Side-chain substitutions in a nanobody against 4-hydroxybenzoyl-CoA thioesterase

The target is 4-hydroxybenzoyl-CoA thioesterase from Alphaproteobacteria.

Target sequence: MPFKSKYMTRAEWADCDPLGQIFYPNYFRWFDIGTHTLLTAAGIPYEQVIEKYGLAGLPLVDAQASFRGRCRWTDHLEVESFISEFGRKSFTVTHNIWNDSLVAVEGKEIRIWGLFNPEDDTKLKAGEIPQEFKTIFA

Starting nanobody, numbered sequentially along the chain: EVQLVESGGGLVQAGGSLRLSCAASGFTGRIIYSGWYRQAPGKQRVVVASIIGDGDIYYPDSVKGRFTISRDNAKNTVYLQMNSLKPEDTAVYYCAKIDARNRRKKHWGQGTQVTVSS

This is the structural model for those sequences.
């Protein structure tokens, strides 16, 4: 089973649309927090990943969500995150947002192992993910 | 104060070799990028070798097989071994480094002239 993290959040009035449902971009904000929480819970927060492996960053190249249930103002939500897949130069973080006993929203973020690009300061170069990093999350 | 000092440039005949050195001082963080660049008169500065991250090495096709970048972490020095030199390799050669504590700033040396005569 992969290493997983969880954090609790609550839908606030400011997070909602006029119908009292969560304004959907906020789910993506919670995915991003979930990814940072995951790295921190594994003992290697984002900035330490960058420094230890000499990265320019872990840029997001895809983000998606499936909305399976409604989340309303005052709902207490549990955001569960884990790396569900390692490619050679990328990895996928899966997020499950639990509302009560049901997964209300499923999310995925695909990030690349971003190195400095020697030919173009405006772009990153994808590097191979070290086995040591993969082992942390297995 | 960060300082990068290149050395080893000079005049060499075509087919010859030179070894450039870049000694670094004043970095407070881990060096996460080291590169060699060159600039010929009237042209843009371009990369000719780099060590990226944990040791990924990059060479453009124009020098691949002829140039070799290496480093000595104990001396905070990066090297460029240039073999089979051609007149078109004539340029000022610069080293550049990025440290982990200020990842948006590339530090440059003052450069060393390499001249390859036919």
């Amino acid at each position: 089973m992969p290493f997983k993290s969880k954090y609790m959040t609550r839908a606030e009035w400011a997070d909602c649309d006029p119908l009292g449902q969560i304004f959907y971009p906020n789910y993506f904000r919670w995915f991003d927090i979930g990814t940072h929480t995951l790295l921190t819970a594994a003992g290697i927060p984002y900035e330490q990943v960058i420094e230890k492996y000499g990265l320019a960053g872990l840029p997001l190249v895809d983000a998606q969500a499936s909305f399976r249930g409604r989340c309303r103002w005052t709902d207490h939500l549990e955001v569960e995150s884990f790396i569900s897949e390692f490619g050679r130069k990328s990895f996928t973080v899966t997020h499950n947002i639990w509302n009560d006993s049901l997964v209300a929203v499923e999310g995925k973020e695909i990030r690349i192992w971003g190195l400095f690009n020697p030919e173009d300061d405006t772009k990153l170069k994808a590097g191979e993910i070290p086995q040591e990093f993969k082992t942390i999350f297995a | 104060e960060v300082q990068l000092v290149e050395s080893g440039g000079g005049l060499v005949q075509a087919g010859g070799s030179l070894r450039l050195s870049c000694a670094a001082s004043g970095f407070t963080g881990r060096i996460i990028y080291s590169g060699w660049y060159r600039q010929a008169p009237g042209k843009q500065r371009v990369v000719v070798a780099s060590i990226i991250g944990d040791g990924d090495i990059y060479y453009p096709d124009s020098v691949k097989g002829r140039f070799t970048i290496s480093r000595d972490n104990a001396k905070n020095t990066v090297y460029l071994q240039m073999n089979s030199l051609k007149p078109e390799d004539t340029a000022v050669y610069y080293c550049a480094k990025i440290d982990a504590r200020n990842r948006r700033k590339k530090h440059w040396g003052q450069g060393t002239q390499v001249t390859v005569s036919s």

All structures and binding outcomes described here are computed, not measured.

The first trial makes K106V in the nanobody's CDR3, a substitution expected to reduce affinity greatly. In the starting design, Lys106 forms a salt bridge with target Asp121. Valine is short and uncharged, so it cannot replace that pairing, and the variant has no reliably predicted binding position. This suggests that the charge or reach of lysine matters here.

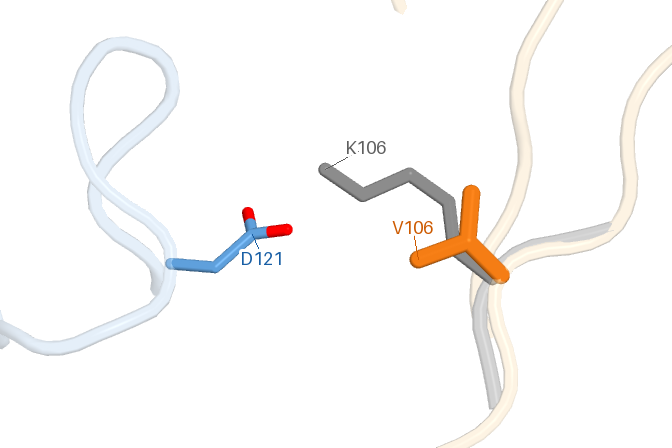
K106V near target Asp121, with the variant overlaid on the parent's pose, the old side chain in gray, the new one in orange and the target in blue. The close-ups each come from a single predicted structure, whose polar contacts are dashed; the description keeps to bonds found in a majority of the models.

The second trial, R103K in CDR3, is expected to reduce affinity. Arg103 rests against target Ile50, whereas the lysine variant cannot be placed with confidence. Both residues are positively charged, so charge alone seems insufficient. Arginine's broad, flat guanidinium group offers packing and hydrogen-bonding options that a lysine amine lacks.

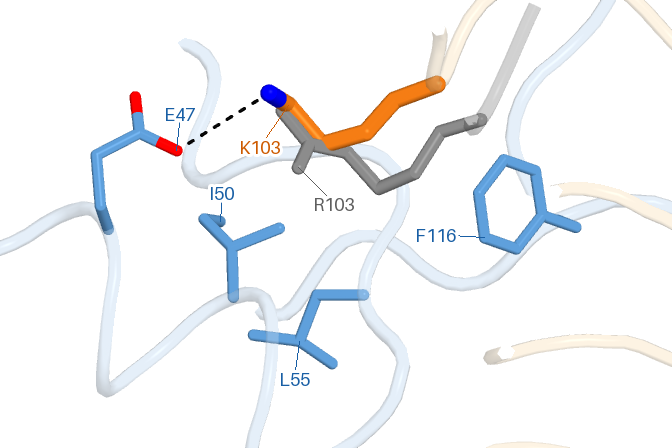
R103K with target Glu47, Ile50, Leu55 and Phe116.

Combining Y33V in CDR1 with K106R is expected to reduce affinity in the third trial. In the parent sequence, Tyr33 lies against target Phe116 and Pro118, and Lys106 pairs with target Asp121. Valine removes an aromatic ring, while arginine keeps the charge in a different shape. The variant's contacts are uncertain, and the loss cannot be assigned to either substitution.

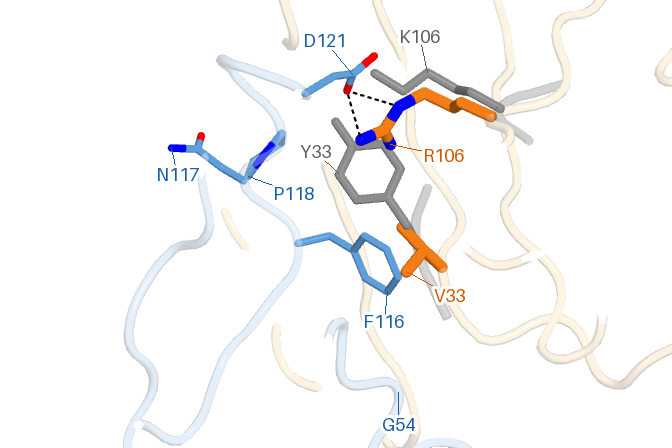
Y33V and K106R with target Gly54, Phe116, Pro118 and Asp121.

The fourth trial introduces A100D in CDR3, and a large reduction in affinity is expected. Ala100 sits against target Glu51. Aspartate would bring a second negative charge to that spot, making repulsion a plausible cause, although there is no dependable model of the variant complex to confirm it.

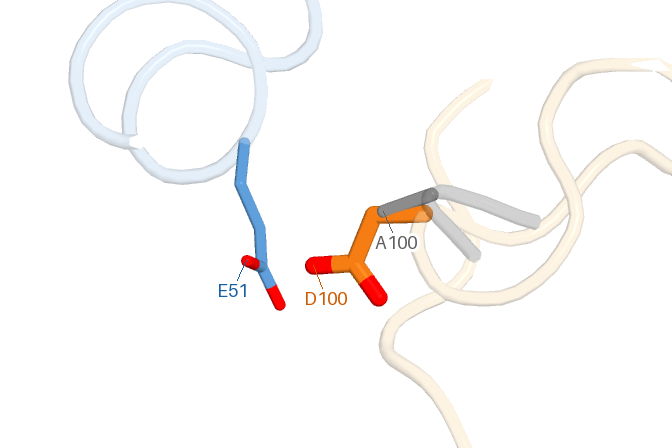
A100D overlaid on the parent's pose, beside target Glu51.

In the fifth trial, Y33I on its own is expected to reduce affinity sharply. Tyr33 meets the rings of target Phe116 and Pro118, and with isoleucine no clear binding arrangement emerges. Isoleucine is hydrophobic but branched and smaller, so the position probably needs something more specific than hydrophobicity, such as tyrosine's flat face or length.

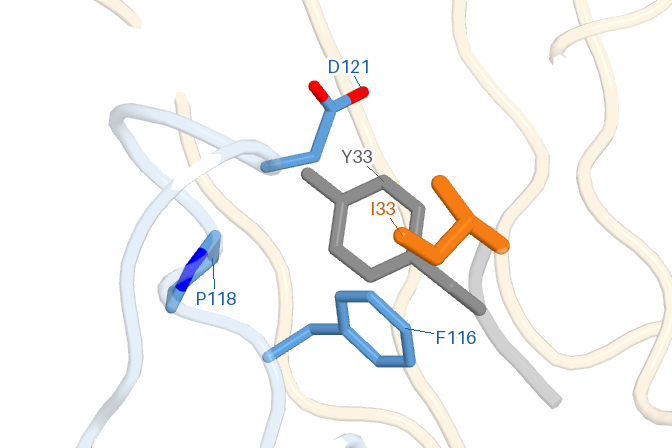
Y33I with target Phe116, Pro118 and Asp121.

The sixth trial pairs D54R with D56M in CDR2 and is expected to reduce affinity greatly. Asp54 touches target Tyr53, and Asp56 touches target Leu115. The substitutions remove two negative charges, add a positive one and lengthen both side chains. Any of these changes could explain why the variant's placement becomes uncertain. The starting design remains the parent sequence.

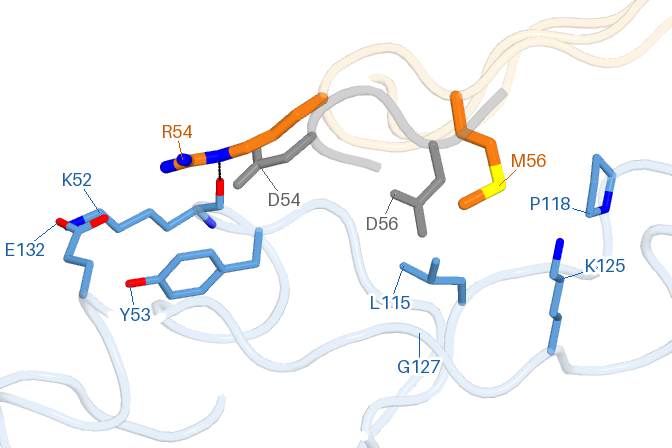
D54R and D56M with target residues including Lys52, Tyr53, Leu115 and Lys125.

The seventh trial pairs G29S in CDR1 with Y58F in CDR2 and is expected to enhance affinity greatly. Gly29 has no consistent target contact, and Ser29 only grazes target Glu51. Phe58 keeps the packing that Tyr58 makes against target Pro118 and Glu119, while giving up the hydrogen bond to Glu119.

Contacts also shift elsewhere. Nanobody Arg30 gains a hydrogen bond from its backbone to target Glu51, Ser50 gains one to the backbone of target Pro118, and Tyr33 now leans on target Asp121. Nanobody Tyr33 and Val47 lose contact with target Pro118, as does Asp56 with target Leu115. Serine may restrain a flexible loop, or removing the tyrosine hydroxyl may let the interface settle differently, but this trial cannot separate the two. Both substitutions enter the parent sequence.

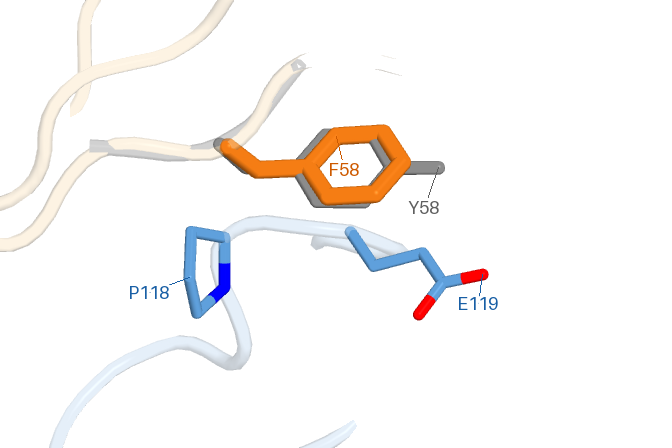
Y58F beside target Pro118 and Glu119, with the earlier nanobody overlaid on the new pose.

In the eighth trial, Y33T with D54I is expected to reduce affinity relative to this new parent sequence. Tyr33 contacts target Phe116 and Asp121, while the smaller Thr33 only just reaches Phe116. Position 54 trades its current partner, target Leu115, for Tyr53. Nanobody Val47 and Ser50 gain packing around target Pro118, but the Ser50 hydrogen bond disappears, along with a salt bridge from Asp56 to target Lys125 and the contact of Ile98 with target Asp121. The added packing apparently fails to repay these losses.

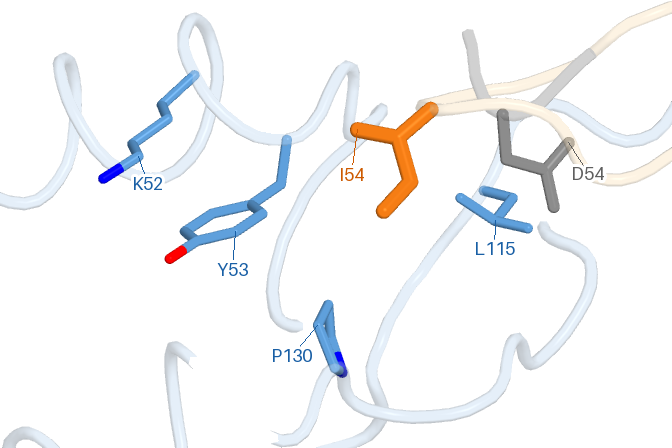
D54I with target Lys52, Tyr53, Leu115 and Pro130.

R104N in CDR3, the ninth trial, is expected to reduce affinity substantially. Arg104 has no persistent partner on the target, and the variant yields no trustworthy complex, so the contacts do not explain the result. An effect on loop shape or overall charge is possible.

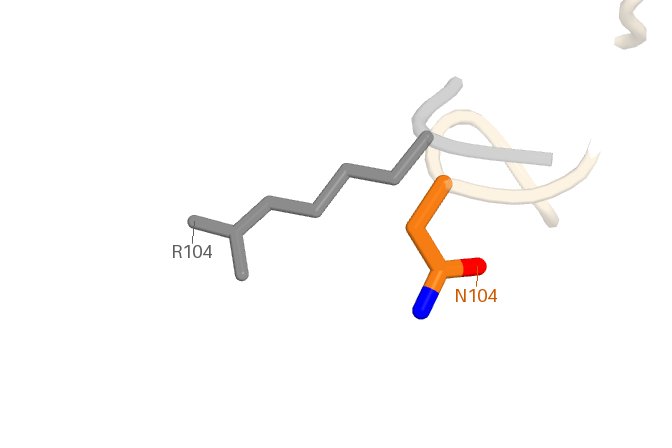
R104N overlaid on the parent's pose, with no target residue near enough to draw.

The tenth trial makes I98F in CDR3, with a large expected reduction in affinity. Both side chains contact target Phe116 and Asp121, but their surroundings differ. With phenylalanine, nanobody Tyr33 loses target Phe116, and Arg30 loses its packing against target Glu51 and the hydrogen bond from its own backbone. New contacts form from Asp56 to target Pro118 and from Arg103 to target Phe116, plus a salt bridge from Arg101 to target Glu51. The larger ring seems to force a less favorable fit despite these gains.

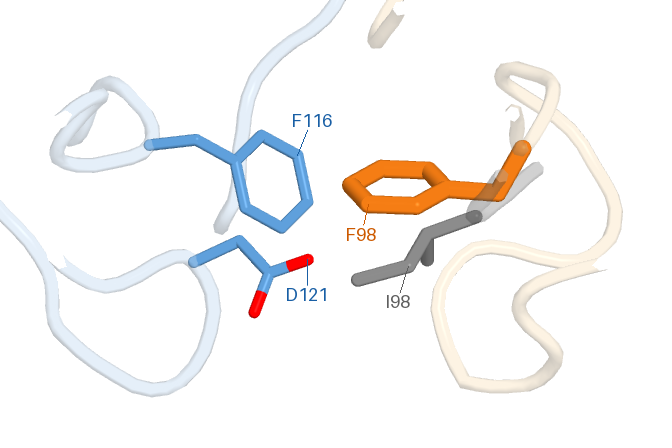
I98F with target Phe116 and Asp121.

Together, R30N in CDR1 and S50Y in CDR2 are expected to reduce affinity strongly in the eleventh trial. Arg30 hydrogen-bonds to the backbone of target Glu51 and Lys52, and Ser50 to that of target Pro118. Asparagine may be too short for the first role and tyrosine too bulky for the second. The variant's binding geometry is unresolved, and either substitution could be responsible.

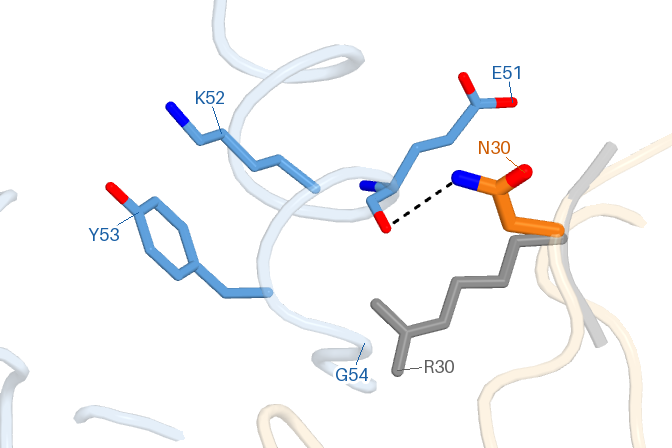
R30N with target Glu51, Lys52, Tyr53 and Gly54.

For A100Y, the twelfth trial, the expectation is a steep reduction in affinity. The methyl group of Ala100 fits against target Glu51, while the tyrosine variant finds no convincing position. Since both an acidic residue and a large neutral one fare poorly here, limited room is a reasonable shared explanation.

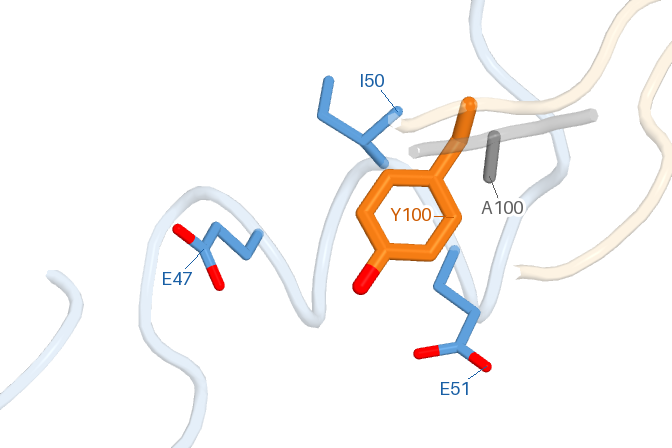
A100Y with target Glu47, Ile50 and Glu51.

The thirteenth trial combines D54H and R103L, which are expected to reduce affinity greatly. His54 preserves the contact of Asp54 with target Leu115. Leu103 retains arginine's packing against target Ile50 and Ala56 and adds Phe116, but the hydrogen bond to the Ala56 backbone is gone. Losing that bond and the positive charge may outweigh the extra hydrophobic contact, although histidine could also contribute.

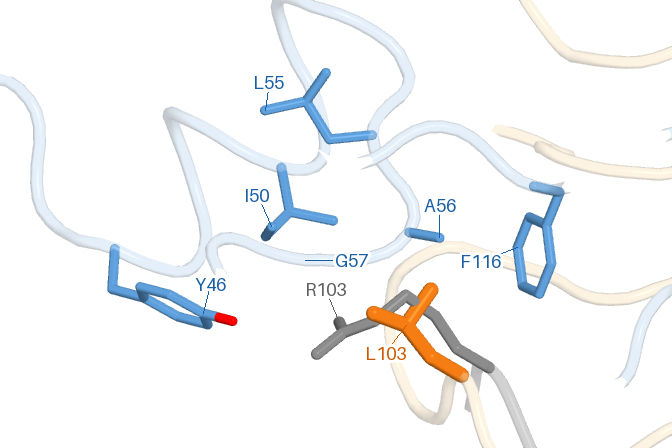
R103L with target residues including Ile50, Ala56 and Phe116.

In the fourteenth trial, S29G with K106I is expected to reduce affinity sharply. The first substitution restores glycine where Ser29 lightly brushes target Glu51. The second removes the lysine that lies against target Asp121 and pairs with its charge. No reliable complex is predicted. The result echoes K106V, but because both positions change, it does not establish the value of Ser29.

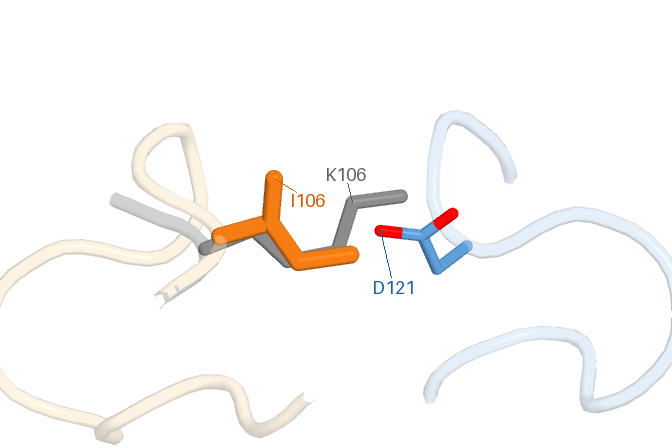
K106I overlaid on the parent's pose, beside target Asp121.

The fifteenth trial tests F58I, and affinity is expected to be much reduced. Phe58 lies across target Pro118 and Glu119, whereas the isoleucine variant's placement is doubtful. Aromatic faces often stack well on proline, which may be why tyrosine and phenylalanine both make this contact and a branched side chain is a poor replacement.

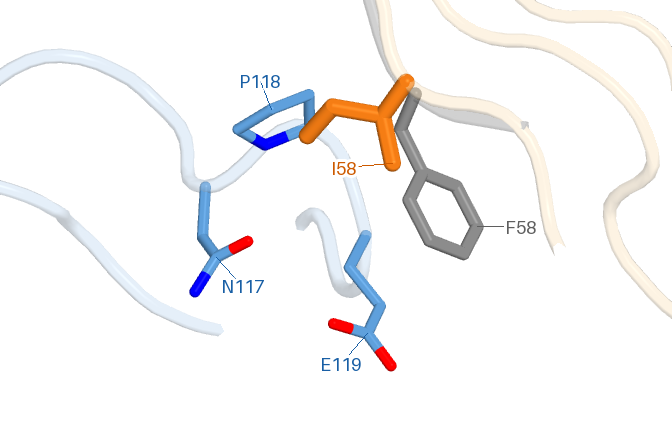
F58I overlaid on the parent's pose, with target Asn117, Pro118 and Glu119.

I98V and R103K, made together in the sixteenth trial, are expected to reduce affinity by a wide margin. Ile98 contacts target Phe116 and Asp121, while Arg103 touches target Ile50 and Ala56 and bonds to the latter's backbone. Valine trims away a carbon, and lysine lacks the guanidinium group. The new contacts cannot be established. R103K was already unfavorable in the starting design, so the share due to valine is unknown.

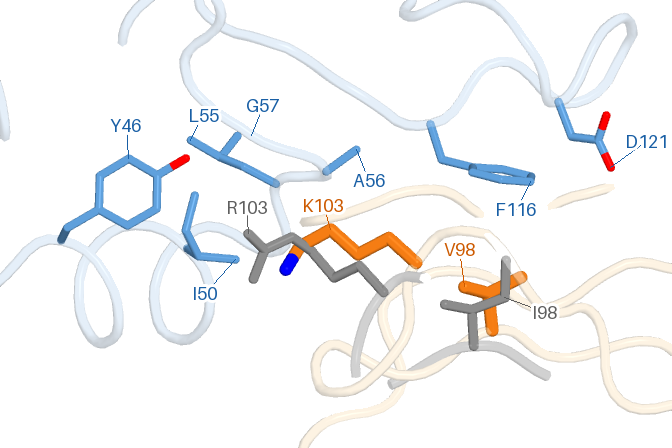
R103K and I98V with target residues including Ile50, Ala56, Phe116 and Asp121.

The seventeenth trial makes D54N, which is expected to enhance affinity. Asn54 rests against target Leu115 just as Asp54 does, so no new contact explains the gain. Asparagine has nearly the same shape without the charge, and a neutral amide may be less costly to shield from water beside a leucine. D54N is carried into the parent sequence.

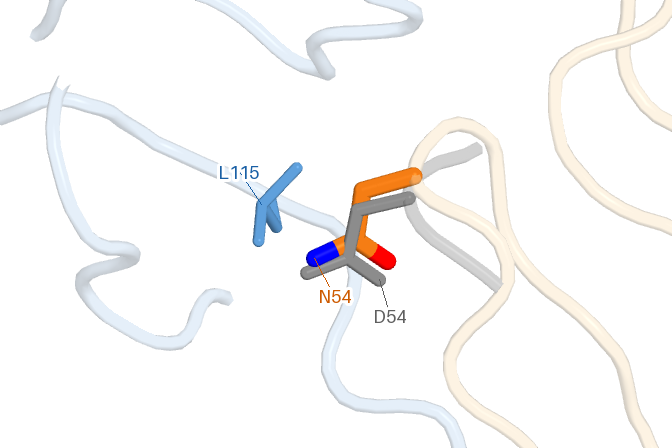
D54N beside target Leu115.

The eighteenth trial joins Y33G with F58M and is expected to reduce affinity greatly. Glycine removes the side chain that meets target Phe116 and Asp121, and methionine puts a flexible chain in place of the ring against target Pro118 and Glu119. The variant cannot be positioned reliably. The two effects are inseparable here, but the outcome agrees with the other trials that remove either ring.

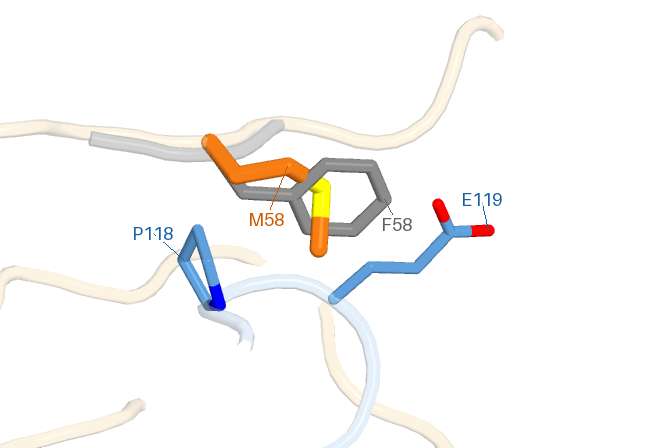
F58M overlaid on the parent's pose, with target Pro118 and Glu119.

The best design overall carries G29S, D54N and Y58F. Its interface is modelled with confidence, and its predicted affinity is far higher than that of the starting nanobody.

Final sequence: EVQLVESGGGLVQAGGSLRLSCAASGFTSRIIYSGWYRQAPGKQRVVVASIIGNGDIFYPDSVKGRFTISRDNAKNTVYLQMNSLKPEDTAVYYCAKIDARNRRKKHWGQGTQVTVSS

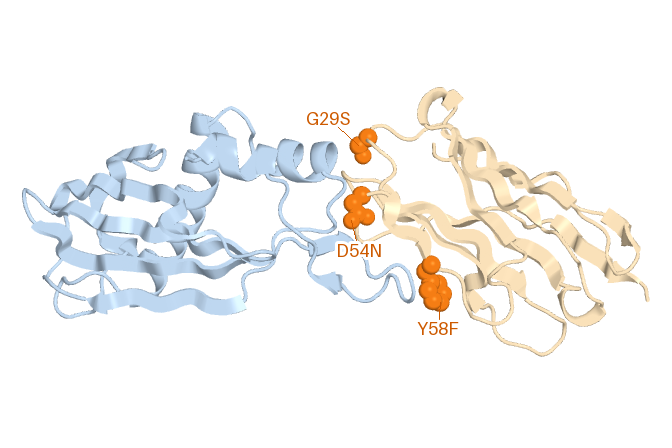
The whole final complex, with the target in pale blue, the nanobody in pale orange and the side chains from G29S, D54N and Y58F as orange spheres.

The predictions favor a binder that engages two patches of this target. On the patch from target Leu115 to Lys125, they favor aromatic rings at nanobody positions 33 and 58, with Tyr33 against target Phe116 and Asp121, and Phe58 against target Pro118 and Glu119. Nanobody Ile32, Ile52 and Ile98 add hydrophobic packing around target Phe116, and neutral Asn54 is preferred to aspartate beside target Leu115. Polar contacts complete the patch: salt bridges from Lys106 to target Asp121 and from Asp56 to target Lys125, and hydrogen bonds from framework Tyr37 to target Asp121 and from Ser50 to the backbone of target Pro118.

On the patch from target Glu47 to Ala56, the favored design uses two arginines and a small residue. Arg30 bonds to the backbone of target Glu51 and Lys52. Arg103 lies against target Ile50, bonds to the backbone of target Ala56 and forms a salt bridge with target Glu47. Ala100 fits beside target Glu51.

The predictions argue against removing the ring at nanobody position 33 or 58, enlarging Ile98 to phenylalanine, putting an acidic or bulky residue at position 100, or making Lys106 hydrophobic. They also caution against treating lysine as equivalent to Arg103, or assuming that Arg104 is free to change because it lacks a steady contact. What they favor are small substitutions that preserve the shape of the contacting side chains while adjusting their polarity.